# Fitting a helical minibinder to an ArsR/SmtB transcription factor

A surface that mixes hydrocarbon with charged and polar groups is an awkward thing to bind. Covering it displaces water, which is favorable over the greasy parts but costly for any polar group left without a partner. That is the problem posed by this site on an ArsR/SmtB family transcription factor from Corynebacterium.

The target sequence: MNADTKKQALSAELVDATVQTLGLLANETRLRLLWELRGRELTVNDLAERVDKPGPAVSQHLAKLRLAGLVESRREAQFIFYRNVNEHVERLVTDAVYNAEHLLYPEPAHHKYTGGQQ

The starting binder, 80 residues long: QAEQELVLELIYEAAEEVFEVLREELGVTLEEISEFLDEVGEAIERENIEDPEARVALFIRILAKFIRRAIRRRRRRERR

Computed backbone of the complex, before any changes:
Amino acid sequence: MNADTKKQALSAELVDATVQTLGLLANETRLRLLWELRGRELTVNDLAERVDKPGPAVSQHLAKLRLAGLVESRREAQFIFYRNVNEHVERLVTDAVYNAEHLLYPEPAHHKYTGGQQ
Amino acid sequence: QAEQELVLELIYEAAEEVFEVLREELGVTLEEISEFLDEVGEAIERENIEDPEARVALFIRILAKFIRRAIRRRRRRERR
């Protein structure tokens, strides 16, 4: 199961877990929260400001993400910092956003200079 | 000092042990827990509750209702 040399079939359990993860990303606030946590740790107040939502609303969304194992928290003095649990979560979010960017802009801004040398 | 927000985060963090028990003992799904979290968040916003003790009380009240529903659902499934 851990080796790349085996073709793996999608078990019902793996399908269920994957669908659940994607369902959590199908929410504007949760998507924005995961986006802001790329490569950094942030408090609820930091996140609330960045996504323009009340602190309690952000807290509720973070609880859902933590329940699903997509973010984790740690306490430092009077602050609780959140982070994406791993590189896979960050890649899932960035790939989804870049796919949408491609659908909206045939030459996405981050690719503009490779195709728009003029 | 954002003590109201710290207390809310600690409530959600502490609740994870309760969720694990609910999943193991009552067969509660992650989807059902997610719906419970929605209900809590919506109630805090709807009632504009900022007082930490009031938030704890609300959380416990909604949790108690959630647990009662989970027990009833388990009893239906245990009809053999």

All structures and changes in binding here are computational predictions, unconfirmed by measurement. Each design is built from and compared with the best so far, called the parent. Substitutions are always in the binder.

## Helix 2 and the target's recognition surface

The first design is E16->A/L37->M. E16, on helix 1, forms a salt bridge with the target's R66, and L37, on helix 2, rests against its A63 and K64. The pair ranks far worse. No reliable complex emerges, but alanine cannot keep the salt bridge, and flexible methionine may fit less snugly than leucine.

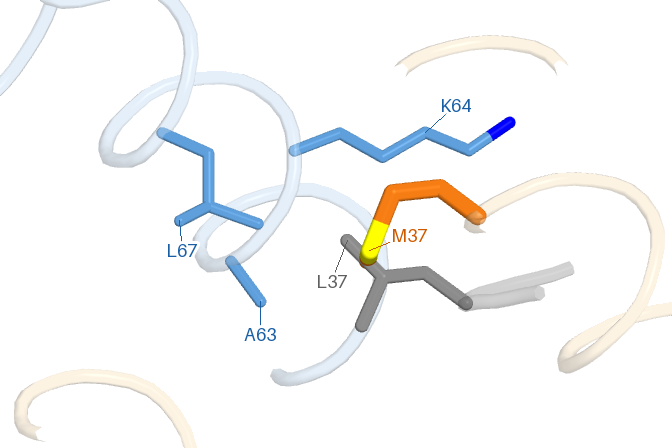
L37->M beside the target's A63, K64 and L67, with the old side chain gray, the new one orange and target residues blue. The close-ups each come from a single predicted structure, whose polar contacts are dashed; the text counts only contacts that most of the models share.

In S34->L/R72->A, the serine hydrogen-bonds to target K64, while R72, on helix 3, has no lasting contact. This is predicted to be helpful and becomes the parent. L34 lies against K64, A72 stays clear, and binder I44 now meets target P56. Lysine's long hydrocarbon stem may suit leucine, though R72->A could share the credit.

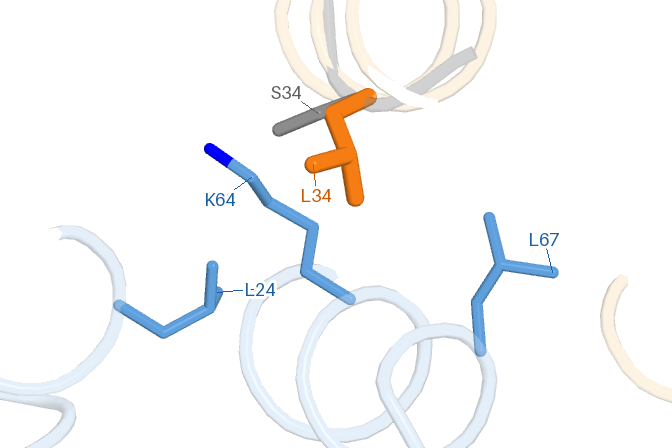
S34->L with the target's L24, K64 and L67.

L34->I/L37->Q alters two leucines that touch target K64, with L37 also reaching A63. A large loss is predicted, and the binder finds no dependable placement. Glutamine may bring an unpartnered amide into a greasy spot, and isoleucine's branch near the backbone may fit poorly.

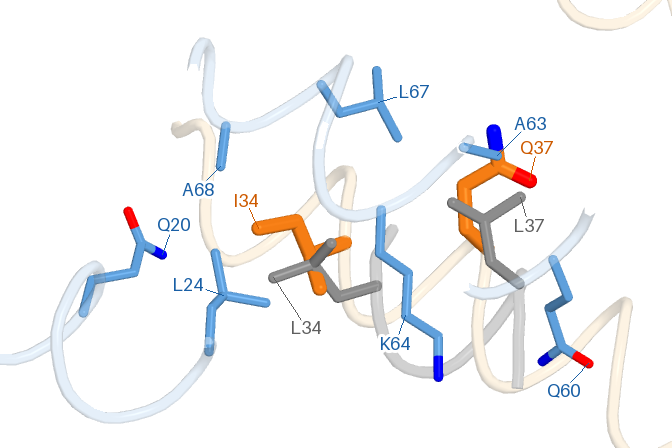
L37->Q and L34->I among the target's Q20, L24, Q60, A63, K64, L67 and A68.

## The middle of helix 1

Next comes E5->M/Y12->F/I33->G. E5 touches target G55 and P56, Y12 lies across target S59, Q60 and A63, and I33 meets target L67. The combination is expected to help and is carried forward.

M5 extends to target V44, plausibly a better match for this nonpolar patch than a carboxylate. F12 keeps the tyrosine's neighbors, while G33 only grazes L67. The binder's E16 and F19 now reach L67 and its E13 pairs with target R66, although its L8 and E9 leave target S59. The helices seem to resettle, and no single substitution can claim the gain.

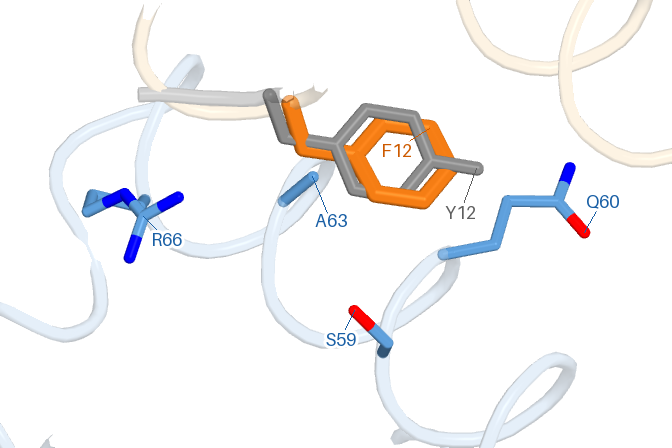
Y12->F with the target's S59, Q60, A63 and R66.

E9->R/F12->I/E16->M changes the ring over target S59, Q60 and A63 and the acids on either side. E9 touches target V44 and I80 and hydrogen-bonds to Y82, and E16 pairs with target R66. The result ranks far worse. R9 keeps only I80, I12 loses Q60, and M16 touches R66 without a charge to offer, so both polar pairing and coverage probably suffer.

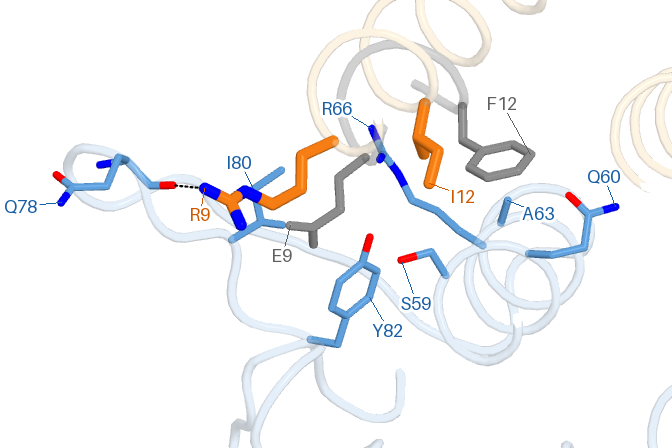
E9->R and F12->I near the target's S59, Q60, A63, R66, Q78, I80 and Y82.

E16->R/D38->V replaces the acids that form salt bridges with target R66 and K64. D38 also hydrogen-bonds to target Q60. This is predicted to weaken binding greatly. R16 puts positive charge beside R66, and V38 only brushes Q60 and K64, likely leaving this basic surface short of counter-charges.

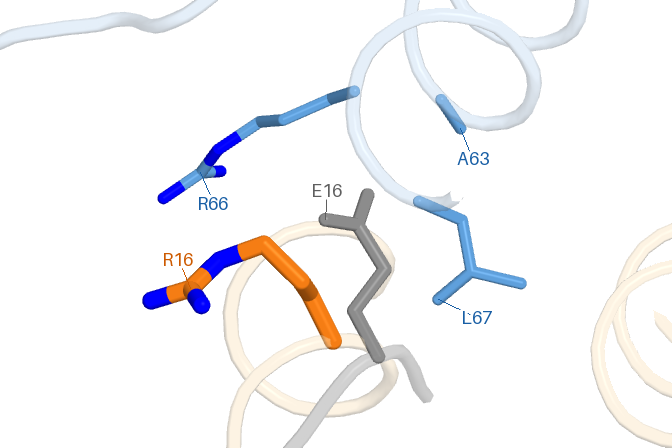
E16->R beside the target's A63, R66 and L67.

## The N-terminus and helix 3

In A2->Q/A64->P, neither alanine, on helix 1 or helix 3, has a persistent target contact. The design is a predicted gain and becomes the parent. Q2 hydrogen-bonds to target N45 and the backbone of Q78 and nestles against Q78 and F79, while binder L6 picks up target R75. A longer side chain that both donates and accepts hydrogen bonds may secure the helix tip. Binder P64 stays off the target, and because proline disturbs helices, an indirect effect is possible.

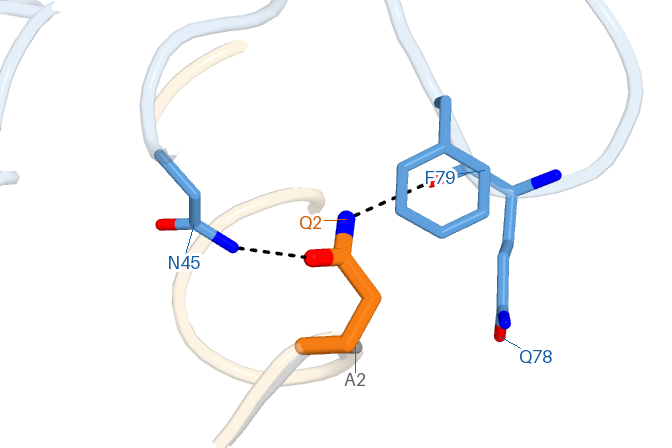
A2->Q with the target's N45, Q78 and F79.

P52->I/R55->Q is confined to helix 3, where P52 has no regular contact and R55 skims target P56. It is expected to hurt badly. Q55 settles against P56 and I52 remains clear, but binder Q2 loses target Q78 and binder L6 loses target R75. The local contacts do not explain the loss, and a shift of the whole binder may be involved.

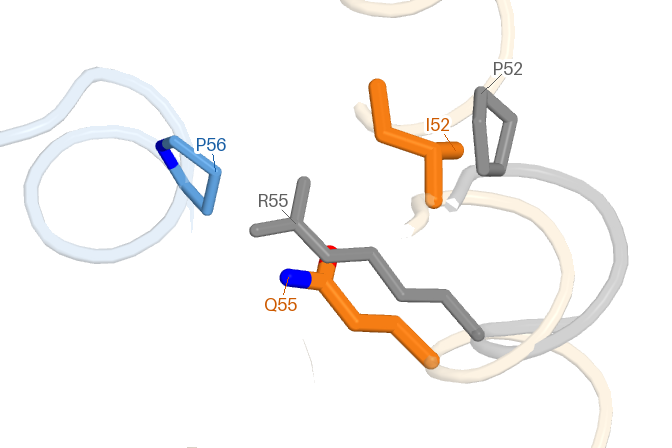
R55->Q and P52->I near target P56, with the old binder laid onto the new pose.

## Around the target's R66 and L67

E9->R/E16->P/E42->Q replaces the partners of target Y82 and R66, plus a glutamate at the fringe of target Q60. The predicted loss is large. R9 touches only V44, P16 meets R66 without a salt bridge, and Q42 loses contact. Binder E17 picks up R66, but Q2 loses its hydrogen bonds. Proline may also bend helix 1.

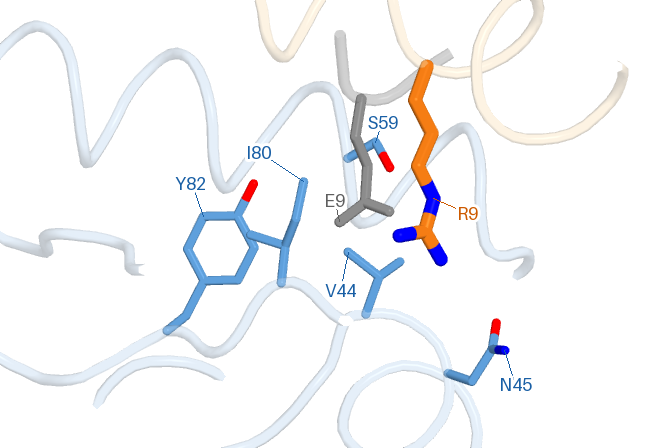
E9->R among the target's V44, N45, S59, I80 and Y82.

E16->R/L30->R swaps the acid paired with target R66 and a leucine lying on target L67 and A68. It ranks worse. R16 again faces a like charge, and R30 touches Q20 and L67 but leaves A68. The drop is milder than with E16->R/D38->V, hinting that D38 matters more than L30, though the parents differ.

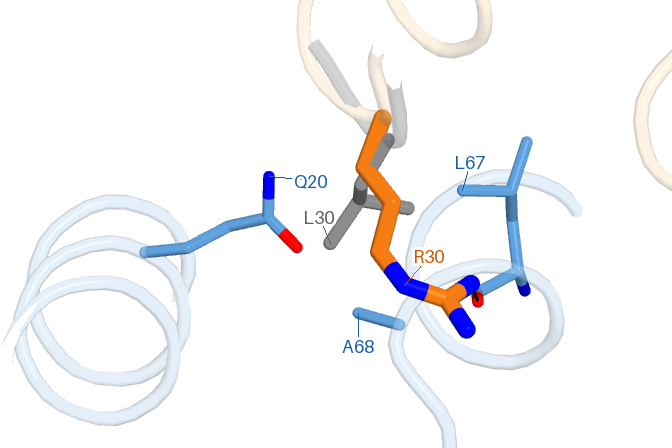
L30->R with the target's Q20, L67 and A68.

## Helix 1 along the target's helix and strands

In L10->E/F12->L, L10 lightly touches target R75 and I80, and F12 covers target S59, Q60 and A63. This is predicted to be very harmful. E10 merely grazes R75, and L12 keeps the ring's neighbors, but binder E9 slips off target V44. Leucine may touch the same residues without matching the ring's broad, flat surface.

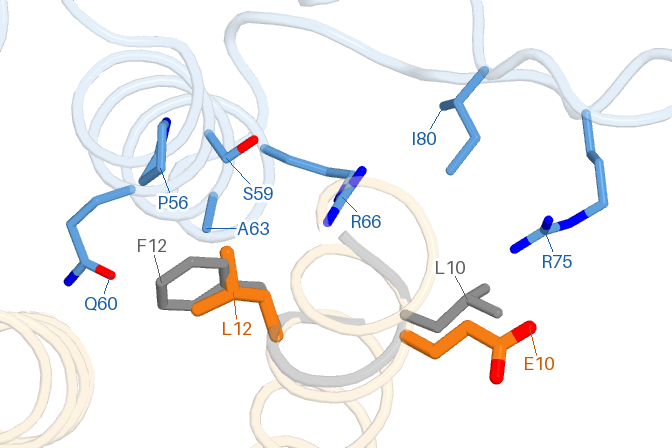
F12->L and L10->E with the target's P56, S59, Q60, A63, R66, R75 and I80.

E9->A/F12->V changes the hydrogen-bond partner of target Y82 along with that same ring. It ranks far below the parent. A9 retains only I80, V12 makes glancing contacts with S59, R66 and Y82, and binder Q2 loses its hydrogen bonds. Both replacements are probably too short for this surface.

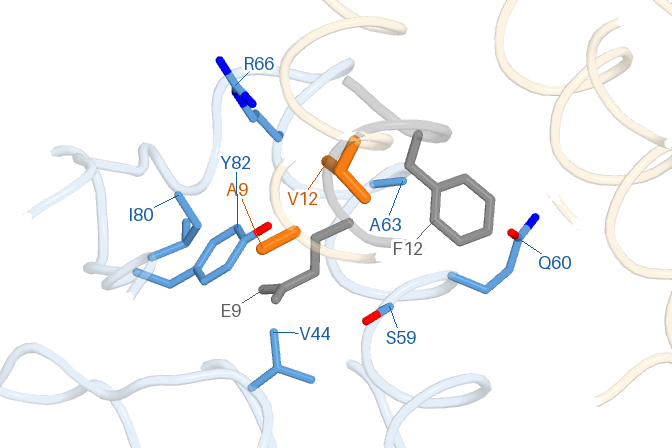
F12->V and E9->A near the target's V44, S59, Q60, A63, R66, I80 and Y82.

L6->Q/F12->L pairs a substitution of the ring with one at the leucine resting on target R75, Q78 and I80. It is expected to hurt a great deal. L12 again keeps its neighbors. Q6 hydrogen-bonds to the Q78 backbone but gives up the nonpolar contacts, and binder Q2 loses its own hydrogen bonds, apparently a poor exchange.

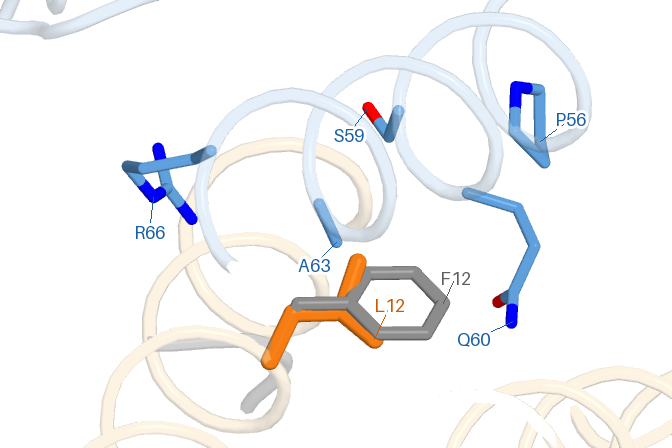
F12->L with the target's P56, S59, Q60, A63 and R66.

L8->T/F12->Q replaces the residues covering target P56 and target S59, Q60 and A63. The prediction is much weaker binding. T8 falls out of contact and Q12 holds only A63, suggesting that these smaller, polar side chains leave the target helix underpacked.

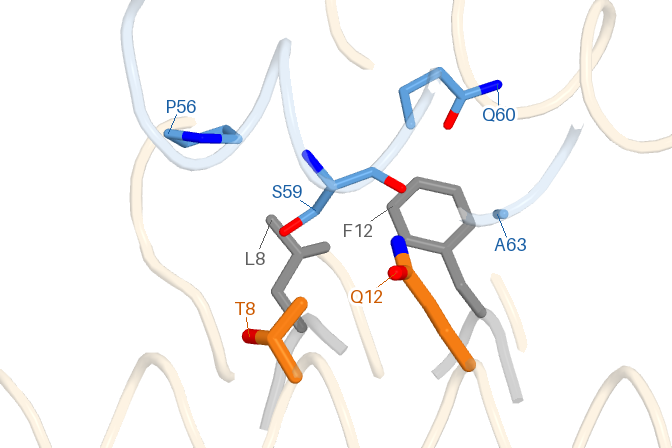
F12->Q and L8->T beside the target's P56, S59, Q60 and A63.

Q2->W/F12->Y/G41->L changes the glutamine bonded to target N45 and Q78, the ring at position 12, and a glycine just brushing target Q60. This ranks far worse. W2 loses the hydrogen bonds and scarcely reaches Q78, Y12 keeps the same neighbors, and L41 presses on Q60. The lost bonds are a plausible cause, but crowding or the restored hydroxyl could contribute.

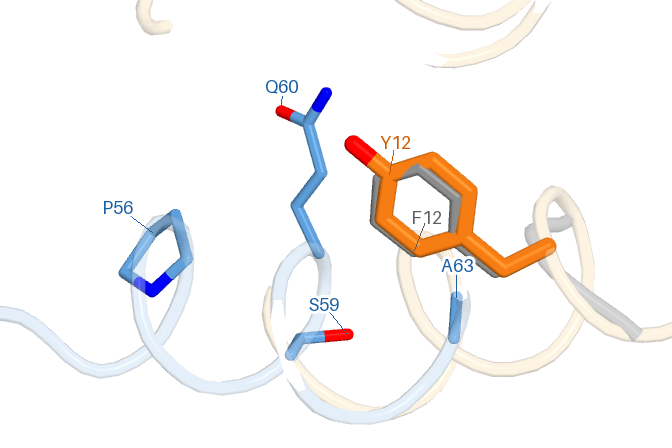
F12->Y with the target's P56, S59, Q60 and A63.

In L6->F/L8->M, L6 sits on target R75, Q78 and I80, and L8 on target P56. A large loss is predicted. F6 misses I80, and although M8 keeps P56, binder M5 loses it and Q2 loses its hydrogen bonds. The substitutions stay hydrophobic, so shape is the likely problem.

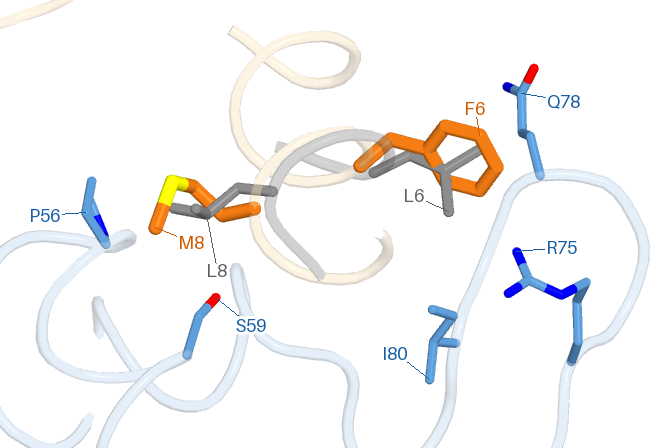
L6->F and L8->M near the target's P56, S59, R75, Q78 and I80.

## The whole interface

The best design carries A2->Q/E5->M/Y12->F/I33->G/S34->L/A64->P/R72->A. It ranks far better than the start, and its interface is modelled with confidence.

Its sequence: QQEQMLVLELIFEAAEEVFEVLREELGVTLEEGLEFLDEVGEAIERENIEDPEARVALFIRILPKFIRRAIARRRRRERR

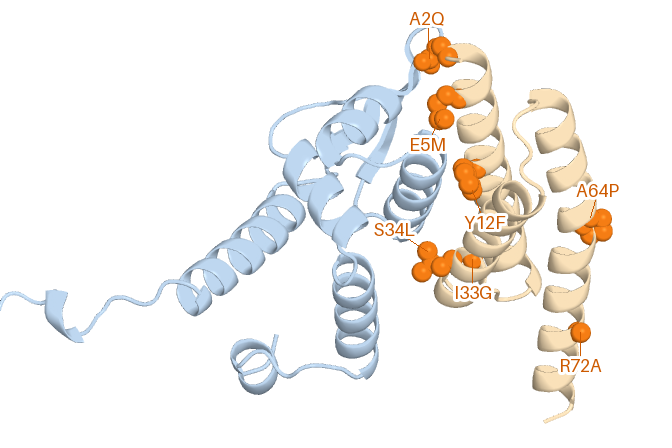
The final complex, with the target pale blue, the binder pale orange and side chains that differ from the start as orange spheres.

The substitutions came in groups, so preferences at single positions are inferences. On helix 1, the predictions favor glutamine at 2 for target N45 and Q78, methionine at 5 and leucines at 6 and 8 for the patches around target V44, P56 and I80, and phenylalanine at 12 over target S59, Q60 and A63. The binder's F19, L30, L34 and L37 supply hydrophobic cover from target A63 to A68.

They also favor acids at binder 9 for target Y82, at 13 and 16 for target R66, and at 38 for target Q60 and K64. What they suggest avoiding is positive charge at 9 or 16, a nonaromatic residue at 12, polar replacements for the interface leucines, and reshaping that pulls the tip of helix 1 off the target.